Mutating a nanobody against an ANR family transcriptional regulator

The starting design is a 120-residue nanobody with no reliably predicted position on its target, an ANR family transcriptional regulator. All structures and binding outcomes here come from computation, not experiment.

Target sequence: MPESSYYMKLAEKASESEQLSEFGVAAEQWFQASEVALSKDNRYWAIYRNQYCQQQLASLLKEECEHDNA

Starting nanobody: QLQLVESGGGLVQPGGSLRLSCAASGFTISQNYMAWVRQPHGKGLEYIATIFKIGTLAYYSDSVKGRFTISRDNAKNTLYLQMNSLKPEDTAMYYCARLDFNSSRFSLYKGQGTQVTVSS

The two are predicted to dock like this:
């Protein structure tokens, strides 16, 4: 059996959150998906998306700090 | 009501270490994205680190990566920043903050700050 429905549900939610630019929520959902992935490819993908979402949230935070500096 | 109180700042020599604490009241830190930011004298705010609701997820700015560690104690509702290998350029007022996310923008709710001074 290649992958579980539990992983697929979590990854679908993570993708939806990411599309809405809810990067904090998406990062946590991708992390949770990576913890339950059965397939190595899916685990690697979820880890990669988690890191991407973390970077996107950090970029928004940097912009907020730079805005306050103006 | 809502309150963030930073402590643990002080004077330290280059290469030294400090551990900052941030006591939160009026809300639960484990249900929020929490961050540390700093402001060097006469300069603007600089982002340092974020801890996610899943407390093992953290992200760091390049200026502190590898030297600083953000953590929290959920039972004490307290956020921490462990600062190692301190440099004079780390001298700043340090604030803990809650990220208040609204639509595609967010703002920071900051405490009063604690001063860290790194000098030889």

Residues are numbered sequentially along each chain, not by an antibody scheme. Each candidate carries mutations to the template, the best nanobody so far, which at first is the starting design.

1. Do A58T and F101E, made where the template has no settled contacts, weaken or strengthen predicted binding? Result: Neither; it is about steady. Binder T58 grazes target Q54, and E101 hydrogen-bonds to the backbone of target G24. These contacts seem insufficient to improve the design, and the template stays.

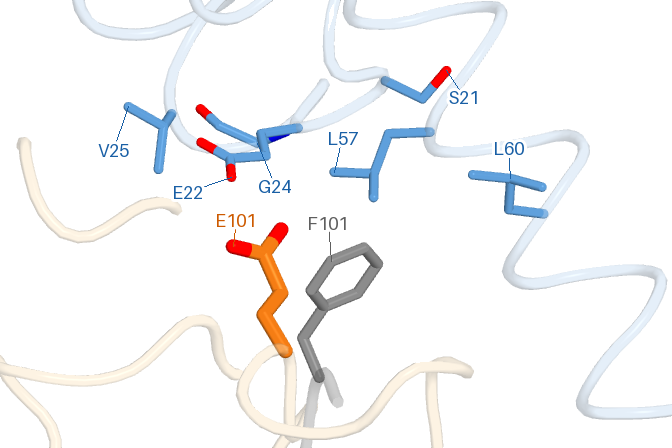
F101E near target E22, G24 and L57, with the old side chain gray, the new one orange and target residues blue. These views use one predicted model apiece and draw its polar contacts as dashes; the discussion ignores those that don't recur across predictions.

2. How would binding shift with Y33N and Y59N, which replace two tyrosines whose partners are undefined? Result: It would probably not shift. Binder N59 rests against target A58, while N33 finds no lasting partner. The smaller amides bring no evident net benefit, and neither is kept.

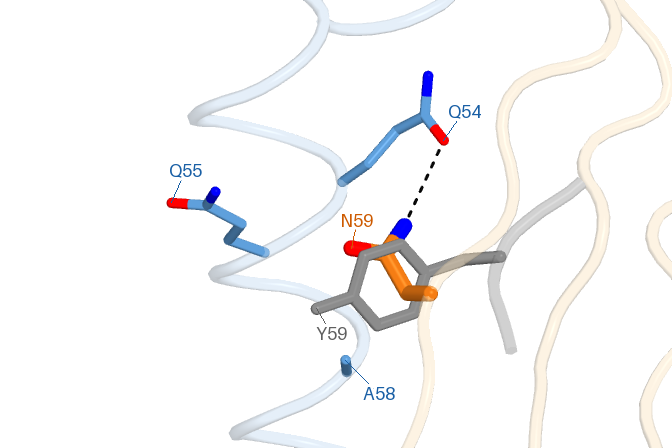
Y59N beside target Q54, Q55 and A58.

3. Is a candidate with Y33D and Y59E, which make those same tyrosines acidic, a better binder than the template? Result: No, they are predicted to be on par. Binder E59 meets target A58, and D33 has no stable contact. Neither acid forms a salt bridge, which may be why the template is not displaced.

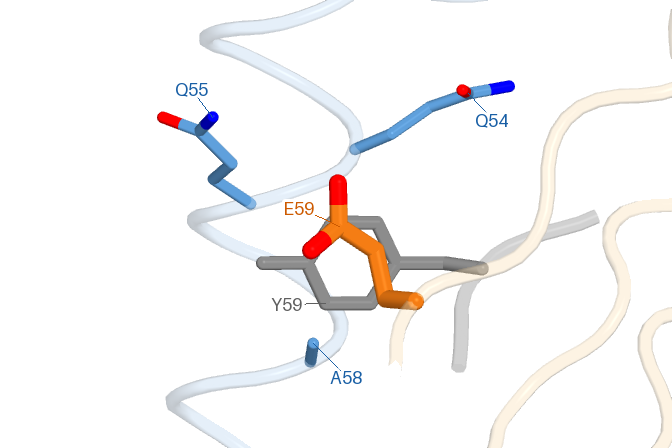
Y59E beside target Q54, Q55 and A58.

4. Is predicted binding increased, decreased or unchanged by A35W and I54M, at two more positions without defined contacts? Result: Decreased. This candidate cannot be placed reliably either, so contacts do not explain the loss. Both mutations are dropped.

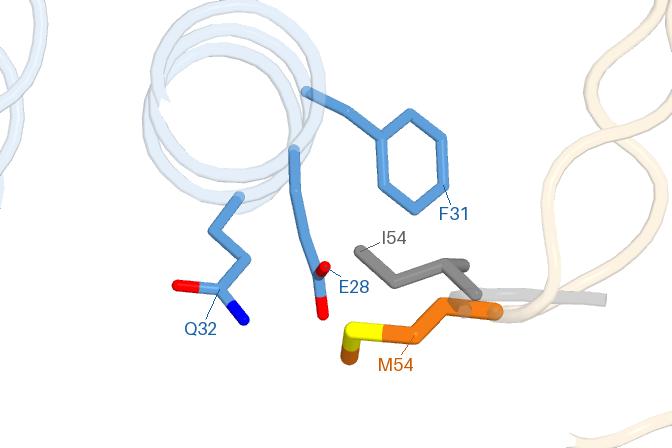
I54M near target E28, F31 and Q32.

5. Do the conservative mutations K53R and T56S, at residues with no established partners, weaken or strengthen predicted binding? Result: They strengthen it. Binder R53 lies against target E28, forming a salt bridge and a backbone hydrogen bond, while S56 brushes target F31. Arginine's broad charged group suits a carboxylate and may anchor the pose, though its effect is not separated from the serine's. This candidate becomes the template.

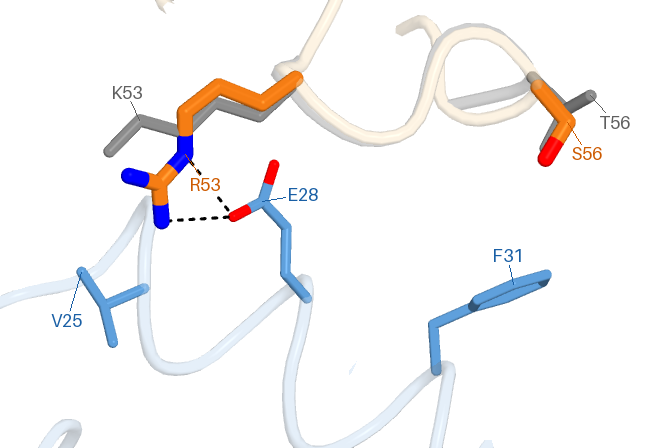
K53R and T56S with target V25, E28 and F31.

6. Binder Y59 lies against target Q54, Q55 and A58, and binder F106 against target L60, L61 and E64. How would binding shift with Y59N and F106V? Result: It is predicted to strengthen greatly. N59 hydrogen-bonds to target Q54, and V106 keeps both leucines while leaving E64. A specific polar bond and a compact hydrophobic group may fit this helix better than two rings. Y59N brings no gain in candidate 2, so the valine or the surrounding sequence probably matters. Both mutations carry forward.

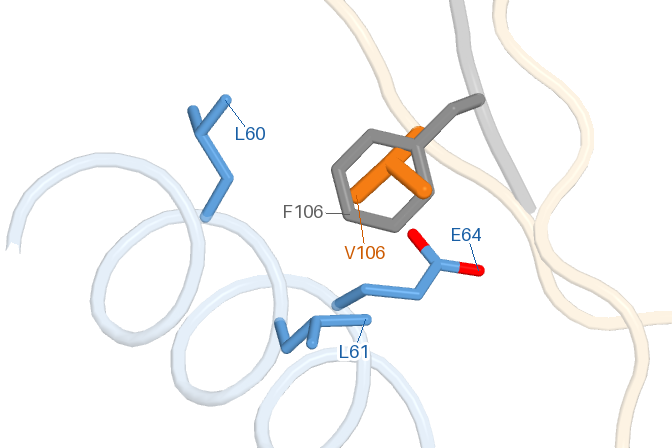
F106V with target L60, L61 and E64.

7. Binder L57 contacts target E28 and F31, and binder L99 contacts target L61. Is the version with L57F and L99V a better binder than the template? Result: No, it is predicted to be far poorer. V99 still reaches L61, but F57 moves to target Q54. Binder F52 also loses target G24 and E28, and binder I54 loses target Q32. The larger ring may disturb its neighbours, though the valine could contribute. The template stays.

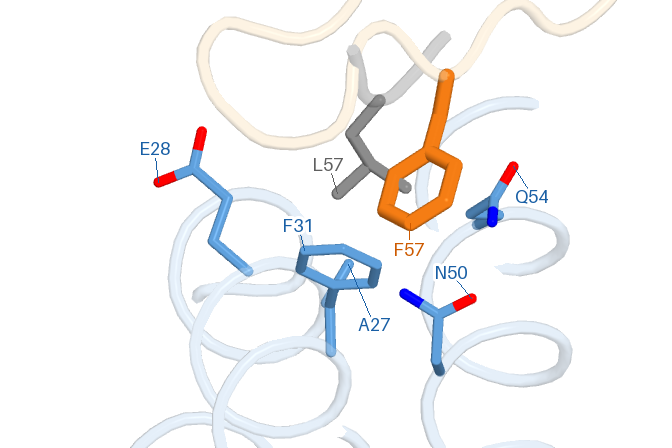
Binder L57F among target E28, F31, N50 and Q54.

8. Binder F52 touches target G24, A27, E28, Q54 and L57, while binder R53 holds the salt bridge to E28. Is predicted binding increased, decreased or unchanged by F52N and R53N? Result: Greatly decreased. The nanobody no longer has a dependable pose. Removing a hydrophobic surface and a charge pair together probably takes away its anchor, and the candidate is discarded.

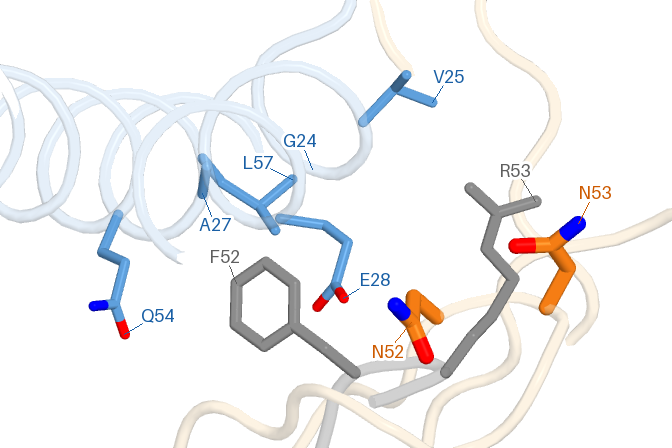
F52N and R53N with target G24, A27, E28, Q54 and L57.

9. Binder R105 and S107 each only skim target E64. Do R105K and S107Q weaken or strengthen predicted binding? Result: They weaken it. K105 has no persistent contact, Q107 still skims E64, and binder V106 gains contact with that glutamate. These small changes do not clearly explain the decline. Neither mutation is kept.

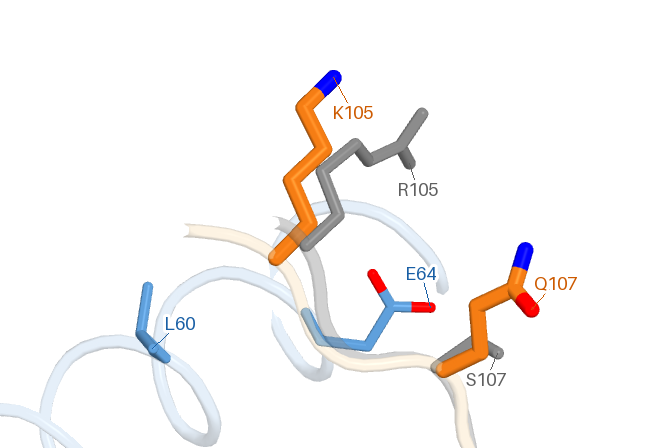
R105K and S107Q near target L60 and E64.

10. Binder I54 sits against target E28, F31 and Q32, with a backbone hydrogen bond to E28, and binder N59 bonds to target Q54. How would binding shift with I54L and N59K? Result: It is predicted to weaken sharply. L54 keeps the other contacts but loses F31. K59 stretches along target Q54, Q55 and A58, moving its hydrogen bond to Q55. Isoleucine's branching, asparagine's short reach or both may matter, and the template retains them.

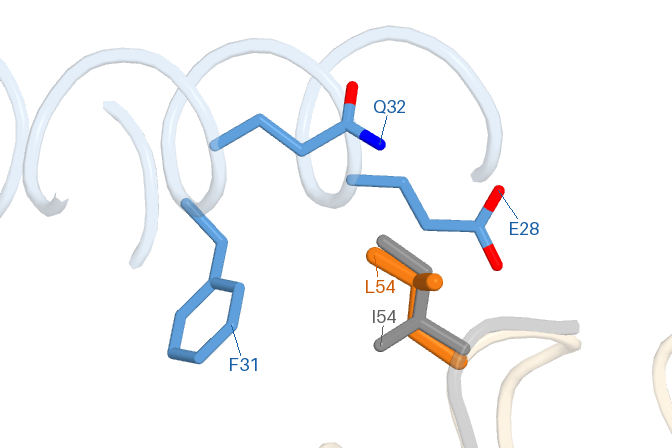
I54L with target E28, F31 and Q32.

11. Binder T50 lightly touches target L57 and L61, and binder N59 bonds to target Q54. Is the version with T50I and N59D a better binder than the template? Result: No, it is predicted to be poorer. I50 meets L61, while D59 rests on target A58 without the Q54 bond. Binder F101, V106 and L108 gain target L60, E64 and L61, respectively. However, binder F52 loses target G24, V106 loses L61, and I54 loses its backbone bond to target E28. The added packing apparently fails to repay the lost bonds, so the template stays.

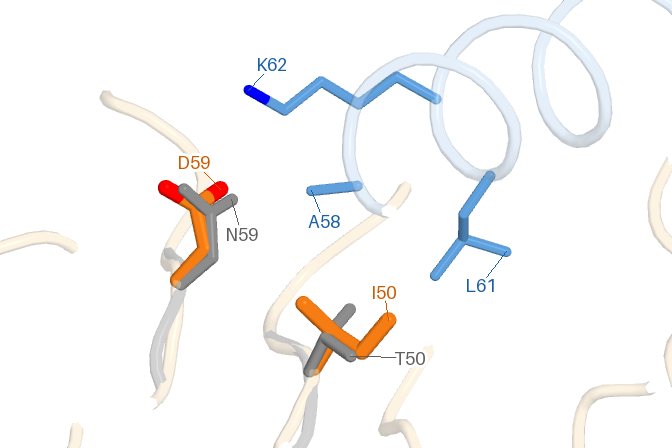
N59D and T50I near target A58, L61 and K62, with the old binder laid onto the new pose.

12. Binder L99 touches target L61, and binder V106 touches target L60 and L61. Is predicted binding increased, decreased or unchanged by L99W and V106W? Result: Greatly decreased. W99 reaches target L61 and E64, but W106 shifts to target L57. Binder F101 loses that leucine, and binder L108 loses E64. Two tryptophans are probably too bulky for this helix face, and both are rejected.

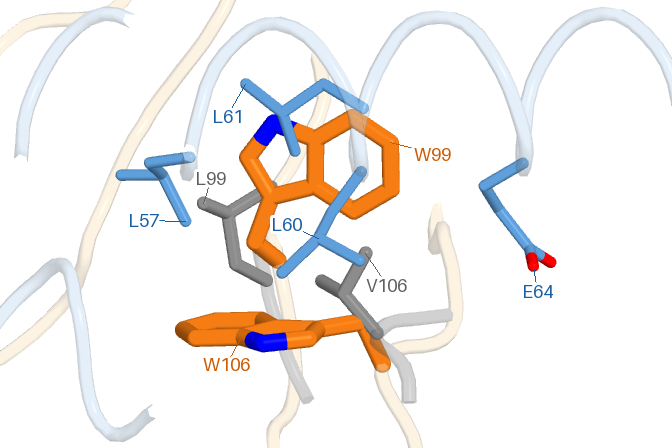
L99W and V106W with target L57, L60, L61 and E64.

13. Binder F52 spans target G24, A27, E28, Q54 and L57, and binder F101 also leans on target L57. Do F52L and F101E weaken or strengthen predicted binding? Result: They strengthen it. L52 touches only E28, while E101 contacts target E22, F23 and L57 and hydrogen-bonds to the backbone of F23 and G24. Binder V106 gains target E64, binder L108 takes over target L61 from L99, and binder Y33 loses its hold on E28. The carboxylate plausibly caps exposed backbone NH groups at the start of a target helix. Since F101E brings no gain in candidate 1, any benefit seems to depend on context. This candidate becomes the template.

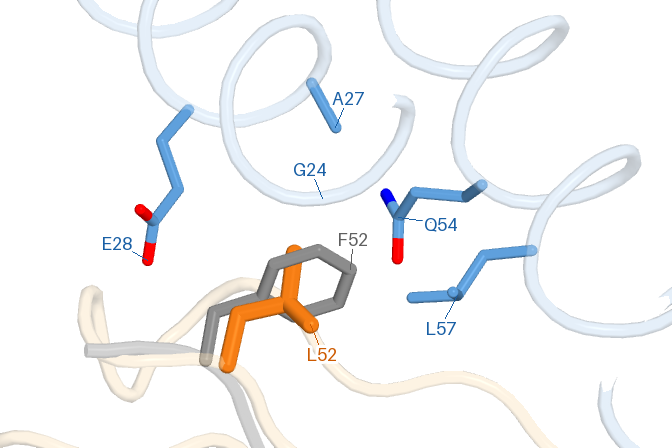
F52L with target G24, A27, E28, Q54 and L57.

14. Binder S56 brushes target F31, and binder E101 contacts target E22, F23 and L57 while bonding to the F23 and G24 backbone. How would binding shift with S56Y and E101F? Result: It is predicted to weaken greatly. Y56 still only brushes F31. F101 lies against target L57 and L60 without the hydrogen bonds, and binder L99 moves from target L57 to L61. This supports the capping idea, although the tyrosine may share the blame. The template stays.

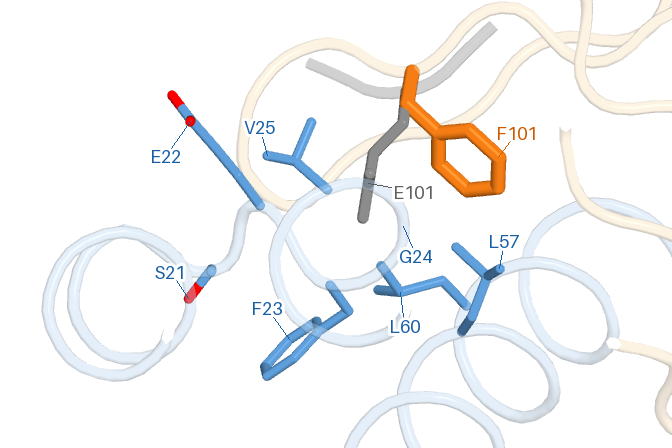
E101F near target E22, F23, G24, L57 and L60.

15. Binder A58 grazes target Q54, and binder S104 grazes target S21 and L60. Is the version with A58T and S104G a better binder than the template? Result: Yes, it is predicted to be better. T58 remains marginal, but G104 forms a backbone-to-backbone hydrogen bond with S21, and binder S103 gains a bond to target E22. Glycine's flexibility may let the two loops meet, though the mutations are not tested singly. Both carry forward.

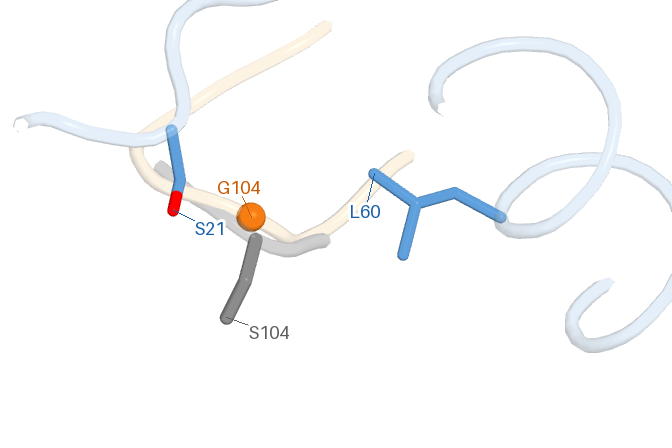
S104G with target S21 and L60.

16. Binder I54 contacts target E28, F31 and Q32, and binder S56 just reaches F31. Is predicted binding increased, decreased or unchanged by I54F and S56Q? Result: Essentially unchanged. F54 keeps those partners but lacks the backbone bond to E28. Q56 settles against F31, and binder Y33 regains contact with E28. Extra packing may offset the lost bond, and the template stays.

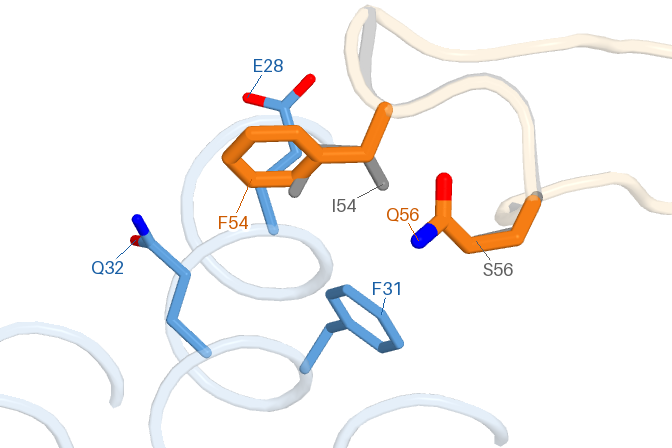
I54F and S56Q with target E28, F31 and Q32.

The best design is candidate 15, carrying F52L, K53R, T56S, A58T, Y59N, F101E, S104G and F106V. Its interface is confidently modelled, and it is predicted to bind far better than the start.

Final nanobody: QLQLVESGGGLVQPGGSLRLSCAASGFTISQNYMAWVRQPHGKGLEYIATILRIGSLTNYSDSVKGRFTISRDNAKNTLYLQMNSLKPEDTAMYYCARLDENSGRVSLYKGQGTQVTVSS

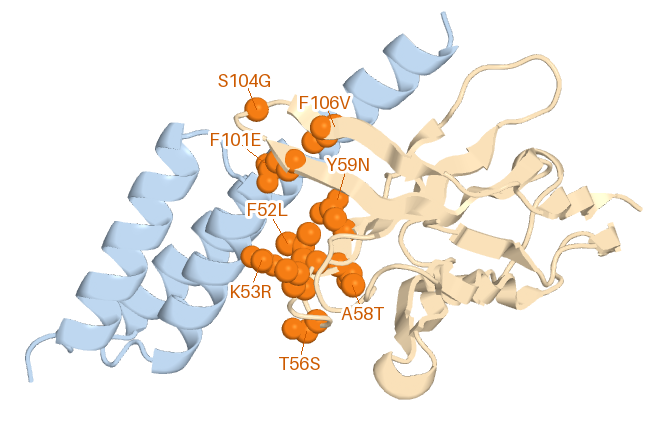
The final complex, with the target pale blue, the binder pale orange and side chains that differ from the start as orange spheres.

Around target E28, F31 and Q32, the predictions favor an arginine at binder position 53 to pair with E28, flanked by aliphatic L52, I54 and L57. Phenylalanine appears tolerable at 52, and at 54 alongside Q56. Along target S21 to V25, they favor hydrogen bonding: binder E101 and Y33 to the target backbone, with small S103 and flexible G104 meeting the loop.

Along the target helix bearing L57, L60 and L61, they favor modest hydrophobic side chains at binder 99, 106 and 108, with binder Y47 and L45 extending the contact toward target N69. Asparagine is the favored choice at binder 59, although its bond to target Q54 is not among the final contacts.

The predictions argue against paired tryptophans at binder 99 and 106, paired asparagines at 52 and 53, and F57 combined with V99. Candidates that replace N59 with a charged residue or give up E101 also fare worse. All of these mutations come in pairs, so each single-position preference remains an inference.